# Substitutions in an antibody Fv against a flagellar FlbD family protein

The target was a flagellar FlbD family protein from Clostridium.

Target sequence: MIEATRLNGEKIYLNLIQIESMESIPETKIKMMNGDYFLVKDSVDSIIYQMKALANSVLTFKDKIR

Starting Fv, numbered sequentially along each chain: VH: EVQLVESGGGLVQPGGSLRLSCAASGFTISGKFIHWVRQAPGKGLEWVARIYPAYDYTNYADSVKGRFTISADTSKNTAYLQMNSLRAEDTAVYYCARDDPELKGFTMAYWGQGTLVTVSS VL: DIQMTQSPSSLSASVGDRVTITCRASQDISDKLAWYQQKPGKAPKLLIYSASSLQSGVPSRFSGSGSGTDFTLTISSLQPEDFATYYCQQSKSRARTFGQGTKVEIK

Predicted structure:
């Protein structure tokens, strides 16, 4: 799950595999594959950092269950 | 059809106040950035403020910060610019504009015709 | 604020000429640049967004290029209806800023 903060301060948690694209406006627009979008305060880079961390956790888990 | 119609312009003395309205039709303003952009006579364009009404999220140009307040009433589908402590340099045509979320960068694609504000003794 | 500087301030050209207008940002704005056309007594009209994307309904003789700090609007074959003032505008920062404008006059 990706954690982000909407422009009004609300937290949202998004499934990273459902994210289609992101852009800076300079706020971050997160476009979902279903056509919806969210405006968040988090930078694109901070969201990419979360994605990388989740991917690394998946790889590490796979190694431990061998 | 997307339309934006500004109103509320007029003649006001320095130090006075005025409220501009931007009535929207053909779309719901709650999910769009609404901007105010002004143009002094014979001069270029100057961005003033924007609001995202769903979150009451606002940003202002430094030249108007503390004097102007942008707001919206989603039940009337209308944005407002409350202008206080007006100065002669605030004399301009004031446009409202809407971004287009389908365009990369949320660029201002729709504009009203403008309303004239004259600040003069 | 990010300053936007257009060049030239005005120009005169003949119908059919290739016209080039430049815009320089005071800092890197990536591709966060739009071009607008404004005719006297009218609201601005969006031509180009994201530096090079042509807005729907805009003639293909208009094109935009550049990234970072240096941007160009080109009119490949100037038409009589292209007499107008052109503005660049950055959207990299929350506070948008416009260039000072370029007035295009037809000879």
């Amino acid at each position: 799950m990706i954690e982000a903060t909407r422009l009004n301060g609300e937290k949202i948690y998004l499934n990273l595999i459902q994210i289609e694209s992101m852009e800076s406006i300079p706020e971050t627009k997160i476009k979902m594959m279903n056509g919806d979008y969210f405006l968040v305060k988090d930078s694109v880079d901070s969201i990419i950092y979360q994605m990388k961390a989740l991917a690394n956790s998946v790889l590490t888990f796979k190694d431990k269950i061998r | 059809e997307v339309q934006l119609v500004e109103s509320g312009g007029g003649l006001v003395q320095p130090g006075g106040s005025l409220r501009l309205s931007c009535a929207a039709s053909g779309f719901t303003i709650s999910g769009k950035f609404i901007h105010w952009v002004r143009q002094a006579p014979g001069k270029g364009l100057e961005w003033v403020a924007r609001i995202y009404p769903a979150y009451d999220y606002t940003n202002y140009a430094d030249s108007v910060k503390g004097r102007f307040t942008i707001s919206a009433d989603t039940s009337k589908n209308t944005a407002y610019l409350q202008m206080n402590s007006l100065r002669a340099e605030d004399t301009a045509v004031y446009y409202c504009a809407r971004d287009d979320p389908e365009l990369k960068g949320f660029t201002m694609a729709y504009w009203g015709q403008g309303t004239l504000v004259t600040v003069s003794s | 604020d990010i300053q936007m500087t257009q060049s030239p301030s005005s120009l005169s050209a003949s119908v059919g000429d290739r016209v080039t207008i430049t815009c320089r940002a005071s800092q890197d704005i990536s591709d966060k640049l739009a071009w607008y056309q404004q005719k006297p007594g009218k609201a601005p009209k969006l031509l180009i967004y994201s530096a090079s994307s042509l807005q729907s309904g805009v003639p293909s003789r208009f094109s935009g290029s550049g990234s970072g700090t240096d941007f160009t609007l080109t009119i490949s074959s100037l038409q009589p209806e292209d007499f107008a003032t052109y503005y660049c505008q950055q959207s990299k920062s929350r506070a948008r800023t416009f260039g000072q404008g370029t007035k295009v006059e037809i000879k």

Every structure and effect described here came from computational prediction of the interface, not from measurement.

## Trial 1: VH K104S

VH K104S was predicted to be harmless, and the starting design remained the reference, the best design so far. In CDR-H3, lysine and serine alike only grazed target Glu23, which suggested that the long, charged side chain contributed little in this pose.

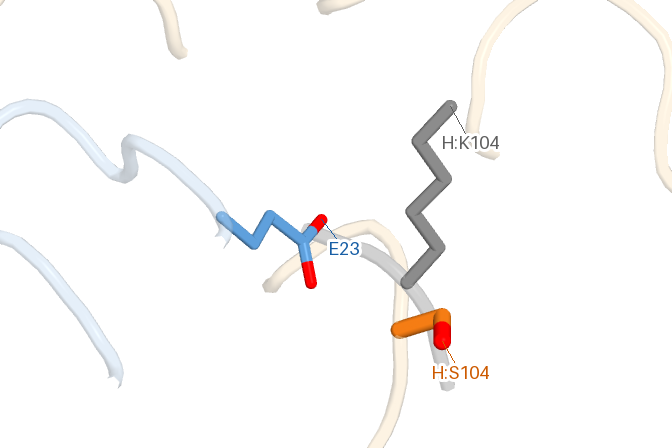
VH K104S beside target Glu23, with the old side chain in gray, the new one in orange and the target in blue. Dashes in these pictures mark polar contacts in a single prediction; the text follows the consensus of the predictions, so the two can differ.

## Trial 2: VH G105L and F106K

Together, VH G105L and F106K left the modelled interface about as good as before and were not kept. In CDR-H3, Leu105 lost the backbone hydrogen bond from Gly105 to target Glu23. VH Phe106 had rested against target Ile25, Lys29, Tyr37 and Leu39, whereas lysine lay against Ile25 and Glu23 and formed a salt bridge with the latter. The new charge pair may have offset the losses.

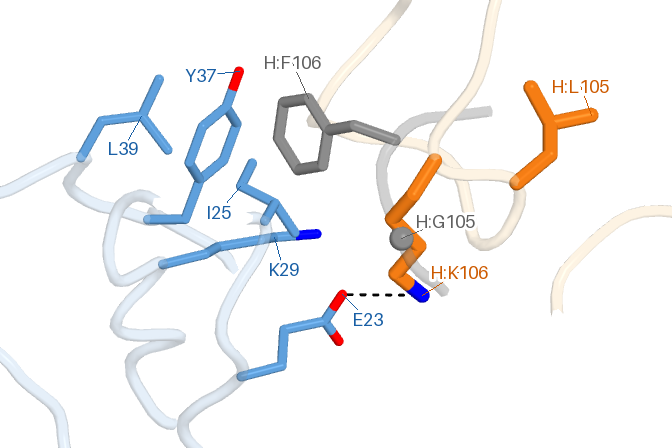
VH G105L and F106K with target Glu23, Ile25, Lys29, Tyr37 and Leu39.

## Trial 3: VH N59S

VH N59S was predicted to be tolerated, leaving the reference unchanged. The CDR-H2 asparagine had only brushed target Glu27, and the shorter serine made no stable contact, so there was probably little to lose.

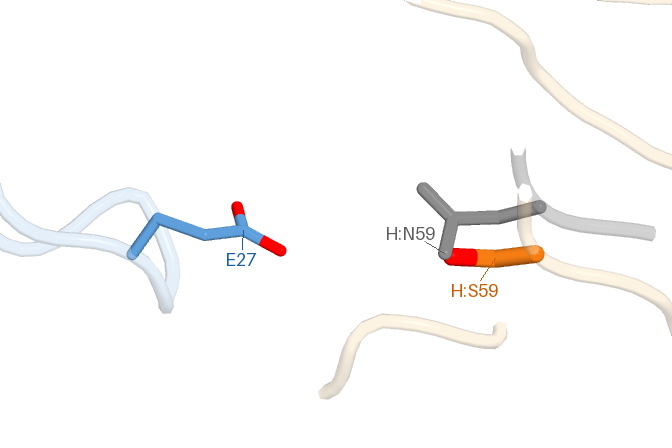
VH N59S near target Glu27.

## Trial 4: VH Y52W

The design with VH Y52W underperformed in silico and was set aside. Both aromatic residues in CDR-H2 leaned on target Leu39, so the contacts did not explain the decline. The larger indole may have fitted its surroundings less comfortably.

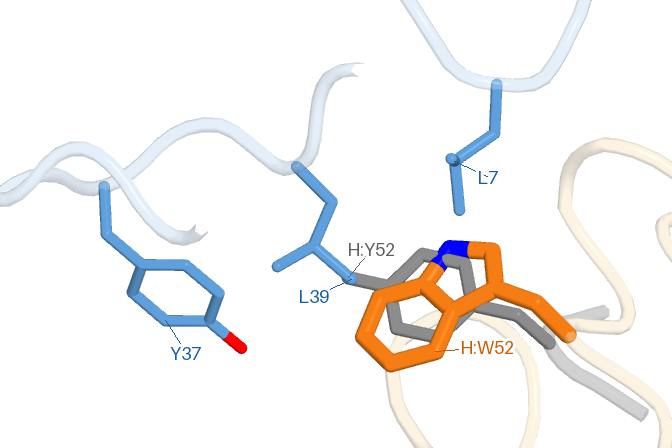
VH Y52W with target Leu7, Tyr37 and Leu39.

## Trial 5: VL R94P

VL R94P made no appreciable difference in silico and was not adopted. Proline in CDR-L3 preserved the packing against target Pro26 but gave up the arginine's salt bridge to target Glu27. That bridge appeared dispensable, perhaps because VH Arg50 already paired with the same carboxylate.

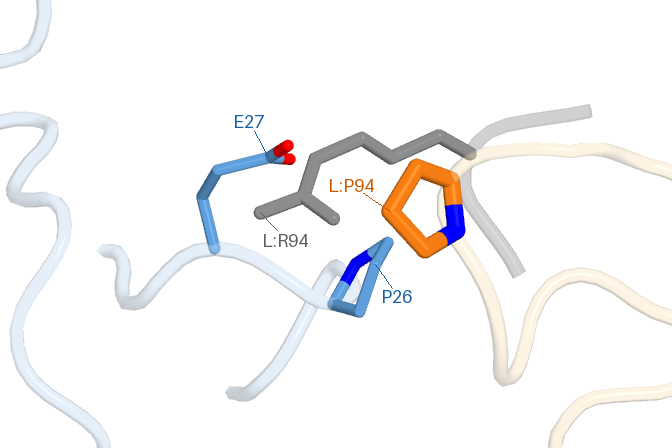
VL R94P beside target Pro26 and Glu27.

## Trial 6: VH Y57R

VH Y57R was predicted to be severely damaging and was discarded. The CDR-H2 tyrosine had packed against target Leu7 and Glu27 and hydrogen-bonded to Glu27. The variant could not be placed reliably, so its contacts were unknown. Although arginine can pair with glutamate, it presumably could not replace a ring that combined nonpolar packing with a well-placed hydroxyl.

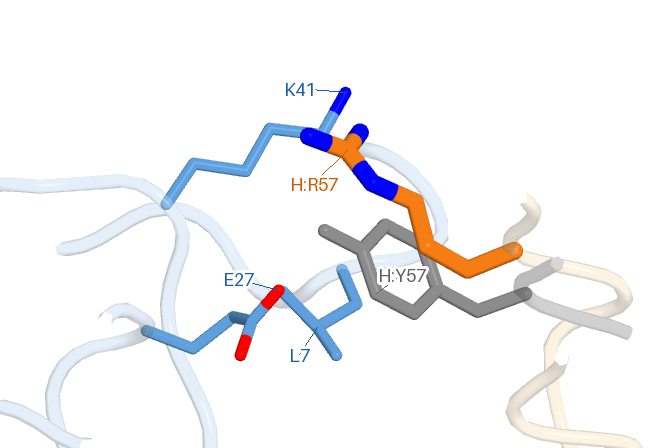
VH Y57R with target Leu7, Glu27 and Lys41.

## Trial 7: VL S91L

With VL S91L the modelled interface improved, and this design became the reference. The CDR-L3 serine had lightly touched target Ile25 and Pro26, while leucine only skimmed Ile25. A hydrophobic side chain might suit that nonpolar neighbourhood, but such faint contact did not account for the gain.

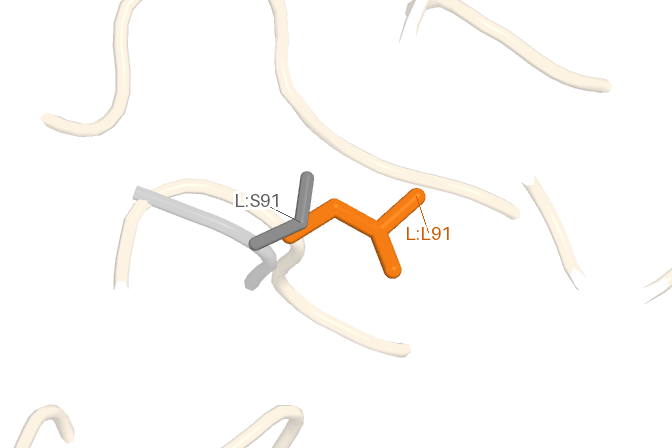
VL S91L, with no target residue close enough to be drawn.

## Trial 8: VH Y55H and Y57H, VL R94L

Combining VH Y55H and Y57H with VL R94L was expected to reduce affinity, so the reference stood. In CDR-H2, His55 still lay against target Arg6, Leu7 and Asn8, but hydrogen-bonded to Asn8 instead of Arg6. VH His57 retained the contact with target Leu7 and the hydrogen bond to Glu27, yet no longer packed against Glu27.

VL Leu94 stayed on target Pro26 without the salt bridge to Glu27, and VH Phe106 lost contact with target Tyr37. Thinner support around target Glu27 was a plausible cause, though no single substitution could be blamed.

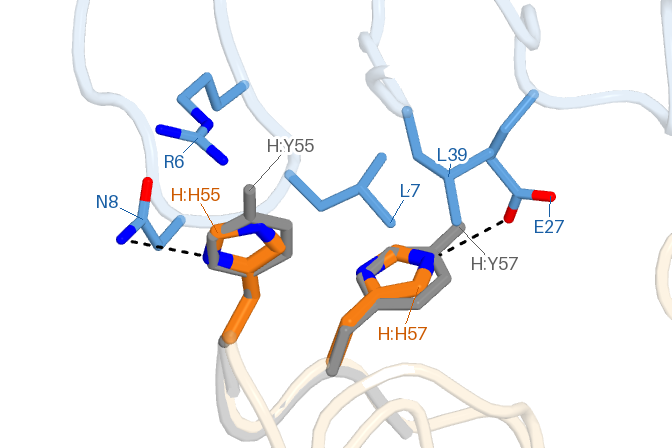
VH Y55H and Y57H with target Arg6, Leu7, Asn8, Glu27 and Leu39.

## Trial 9: VH R50Y and G105P, VL S93P

With VH R50Y, VH G105P and VL S93P, the modelled interface deteriorated sharply, and none was kept. Previously, VH Arg50 in CDR-H2 had formed a salt bridge with target Glu27, the VH Gly105 backbone had hydrogen-bonded to target Glu23, and VL Ser93 had grazed target Pro26. The variant yielded no trustworthy binding geometry. Either the lost charge or the backbone constraints of the prolines could have been responsible.

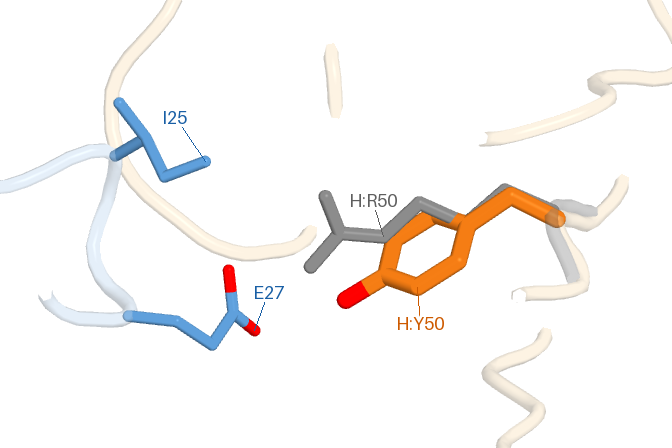
VH R50Y near target Ile25 and Glu27, with the variant laid onto the earlier design's pose.

## Trial 10: VH Y55M and F106Y, VL L91S

VH Y55M, VH F106Y and VL L91S were jointly predicted to be advantageous and formed the new reference, restoring the original VL. VH Met55 preserved the packing against target Arg6, Leu7 and Asn8 without the hydrogen bond to Arg6. VH Tyr106 stayed on target Ile25 but exchanged contacts with Lys29, Tyr37 and Leu39 for packing and a hydrogen bond with Glu23, a natural partner for a hydroxyl. VL Ser91 again brushed target Ile25 and Pro26.

Elsewhere, VH Tyr52, Pro101 and Glu102 gained packing against target Leu7, Leu39 and Tyr37, respectively. Hydrogen bonds disappeared between VH Gly105 and target Glu23, and from VL Lys32 and Arg96 to the target backbone at Ser24 and Ile25. The benefit may have come from this broader rearrangement and could not be assigned to one substitution.

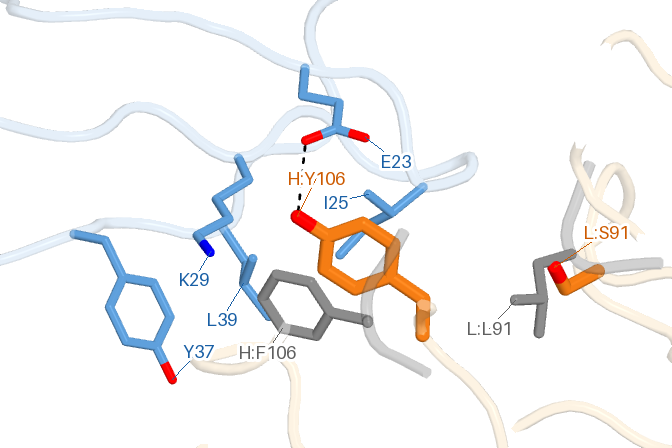
VH F106Y and VL L91S with target Glu23, Ile25, Lys29, Tyr37 and Leu39.

## Trial 11: VH R50K and P101T, VL K32R

The set of VH R50K, VH P101T and VL K32R was predicted to be harmful and was dropped. VH Lys50 maintained the salt bridge to target Glu27. In CDR-H3, Thr101 kept the backbone hydrogen bond to target Lys29 but lost the proline's packing against Tyr37 and Leu39. VL Arg32 replaced the CDR-L1 lysine's salt bridge to target Glu23 with a hydrogen bond to the Ser24 backbone.

VL Arg94 also gained a hydrogen bond to the backbone of target Lys41, while VH Met55 slipped off target Arg6. Lost hydrophobic packing was one reasonable explanation, but the substitutions were not tested separately.

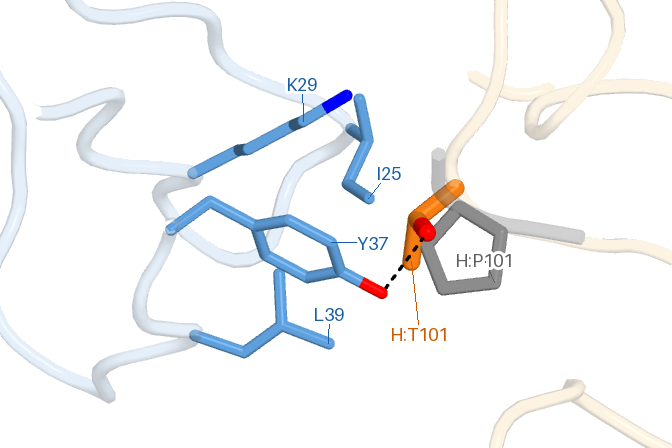
VH P101T with target Ile25, Lys29, Tyr37 and Leu39.

## Trial 12: VH G31S and G105I

VH G31S with G105I was expected to enhance affinity, and both were carried into the reference. Ser31 in CDR-H1 scarcely reached target Tyr37, and Ile105 in CDR-H3 made no lasting target contact, just like the glycines they replaced.

The differences lay nearby. VH Glu102 gained a backbone hydrogen bond to target Lys29, VH Tyr106 packed against that same lysine, and VH Lys104 took over the salt bridge to target Glu23 from VL Lys32. Replacing a flexible glycine may have settled CDR-H3 into a more useful shape, although either substitution could have contributed.

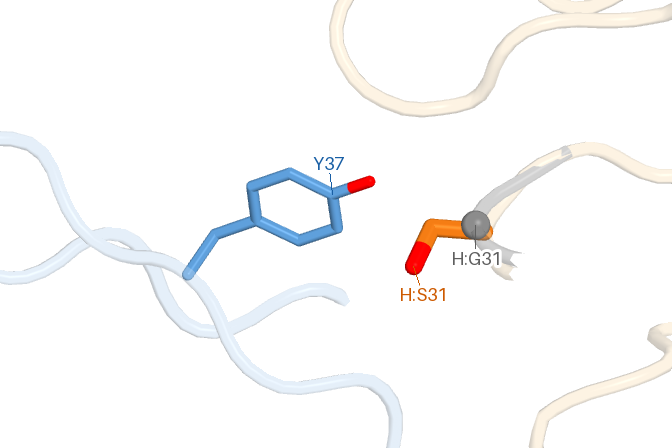
VH G31S near target Tyr37.

## Trial 13: VH E102D

VH E102D was predicted to be neutral, and the reference kept its glutamate. The shorter aspartate in CDR-H3 still rested on target Tyr37, while the backbone hydrogen bond moved from target Lys29 to Tyr37, apparently an even exchange.

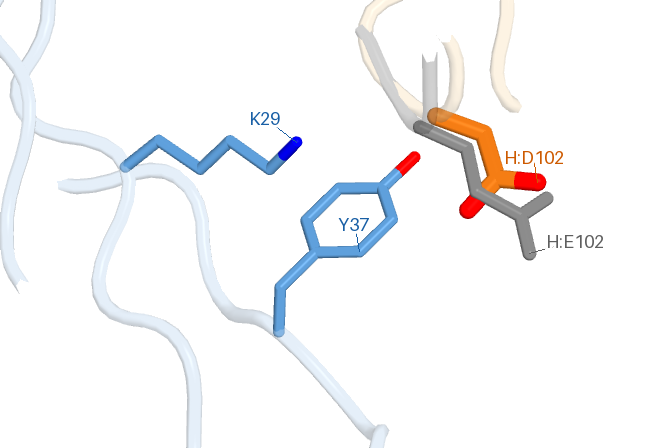
VH E102D with target Lys29 and Tyr37.

## Trial 14: VH F33P and R50Y

The variant carrying VH F33P and R50Y greatly underperformed in silico and was rejected. Proline in CDR-H1 lost the phenylalanine's packing against target Leu39. VH Tyr50 touched and hydrogen-bonded to target Glu27 but could not supply a salt bridge.

VH Tyr52 also engaged target Glu27, while VH Tyr57 lost its hydrogen bond there and gained contact with target Lys41. VH Pro101 lost its hydrogen bond to target Lys29 and its packing against Tyr37. Both trials containing VH R50Y fared very poorly, hinting that the positive charge mattered, but neither isolated it.

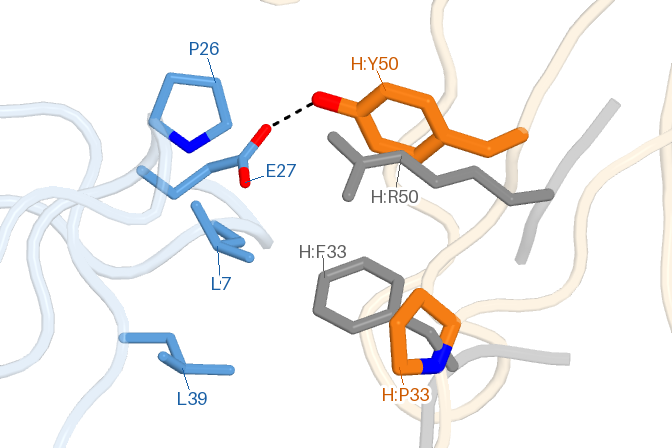
VH F33P and R50Y with target Leu7, Pro26, Glu27 and Leu39.

## Trial 15: VH Y106F

On reverting with VH Y106F, the modelled interface deteriorated, so tyrosine stayed. Phenylalanine preserved the packing against target Glu23, Ile25 and Lys29 but lost the hydrogen bonds to Glu23 and Lys29. Because only the hydroxyl was removed, this comparison pointed to the value of those bonds in this design.

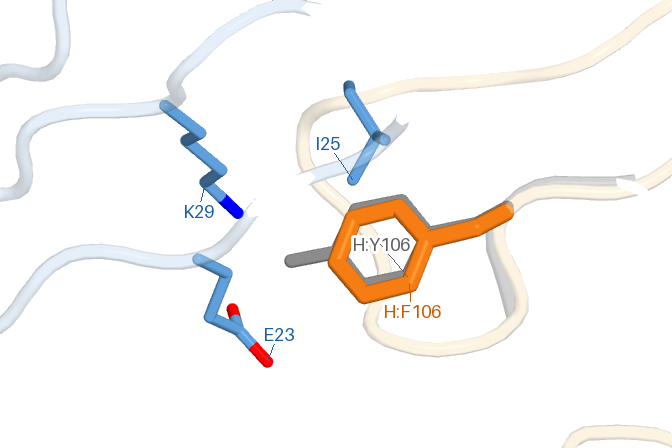
VH Y106F with target Glu23, Ile25 and Lys29.

## Trial 16: VH E102A and Y106R

Pairing VH E102A with Y106R was predicted to be damaging, and the reference was retained. VH Ala102 still touched target Tyr37 but lacked the backbone hydrogen bond to Lys29. VH Arg106 stayed on target Ile25 and traded the tyrosine's hydrogen bonds for a salt bridge to Glu23, bringing positive charge close to target Lys29.

Meanwhile, VH Lys104 lost its bridge to target Glu23, and VH Pro101 came away from target Tyr37. Repulsion and competition between charges may have contributed, though the alanine's share remained unknown.

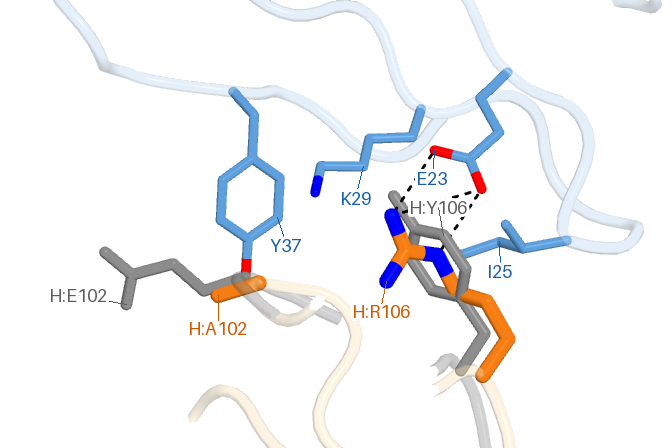
VH E102A and Y106R with target Glu23, Ile25, Lys29 and Tyr37.

## The final design: VH G31S, Y55M, G105I and F106Y

The best design came from trial 12 and far outperformed the start in silico, with a confidently predicted interface. It carried VH G31S, Y55M, G105I and F106Y alongside the original VL.

Final sequence: VH: EVQLVESGGGLVQPGGSLRLSCAASGFTISSKFIHWVRQAPGKGLEWVARIYPAMDYTNYADSVKGRFTISADTSKNTAYLQMNSLRAEDTAVYYCARDDPELKIYTMAYWGQGTLVTVSS VL: DIQMTQSPSSLSASVGDRVTITCRASQDISDKLAWYQQKPGKAPKLLIYSASSLQSGVPSRFSGSGSGTDFTLTISSLQPEDFATYYCQQSKSRARTFGQGTKVEIK

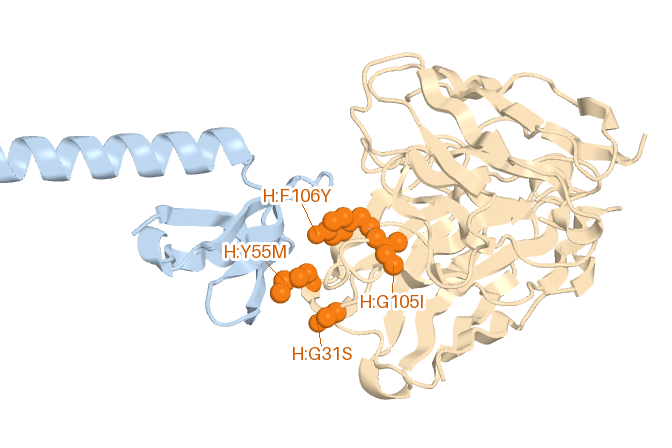
The whole final complex, with the target in pale blue, the binder in pale orange and side chains that differ from the start as orange spheres.

## What this target wants from a binder

Around target Leu7, Tyr37 and Leu39, the predictions favored aromatic and nonpolar packing, supplied by VH Phe33, Tyr52, Met55, Tyr57 and Pro101. Target Glu27 was best served by a positive residue at VH 50 together with the ring and hydroxyl of VH Tyr57. At target Glu23, Ile25 and Lys29, the favored partner was VH Tyr106, whose neutral hydroxyl could hydrogen-bond to both charged residues, supported by VH Lys104 and the backbone of VH Pro101 and Glu102. Serine at VH 31 and isoleucine at VH 105 helped as a pair, probably indirectly, while VH 59 and VL 94 showed some latitude.

The predictions disfavored arginine at VH 57, tryptophan at VH 52 and removal of the VH Tyr106 hydroxyl. On the weaker evidence of combined substitutions, they also argued against tyrosine at VH 50, arginine at VH 106, threonine at VH 101 and proline at VH 33 or 105.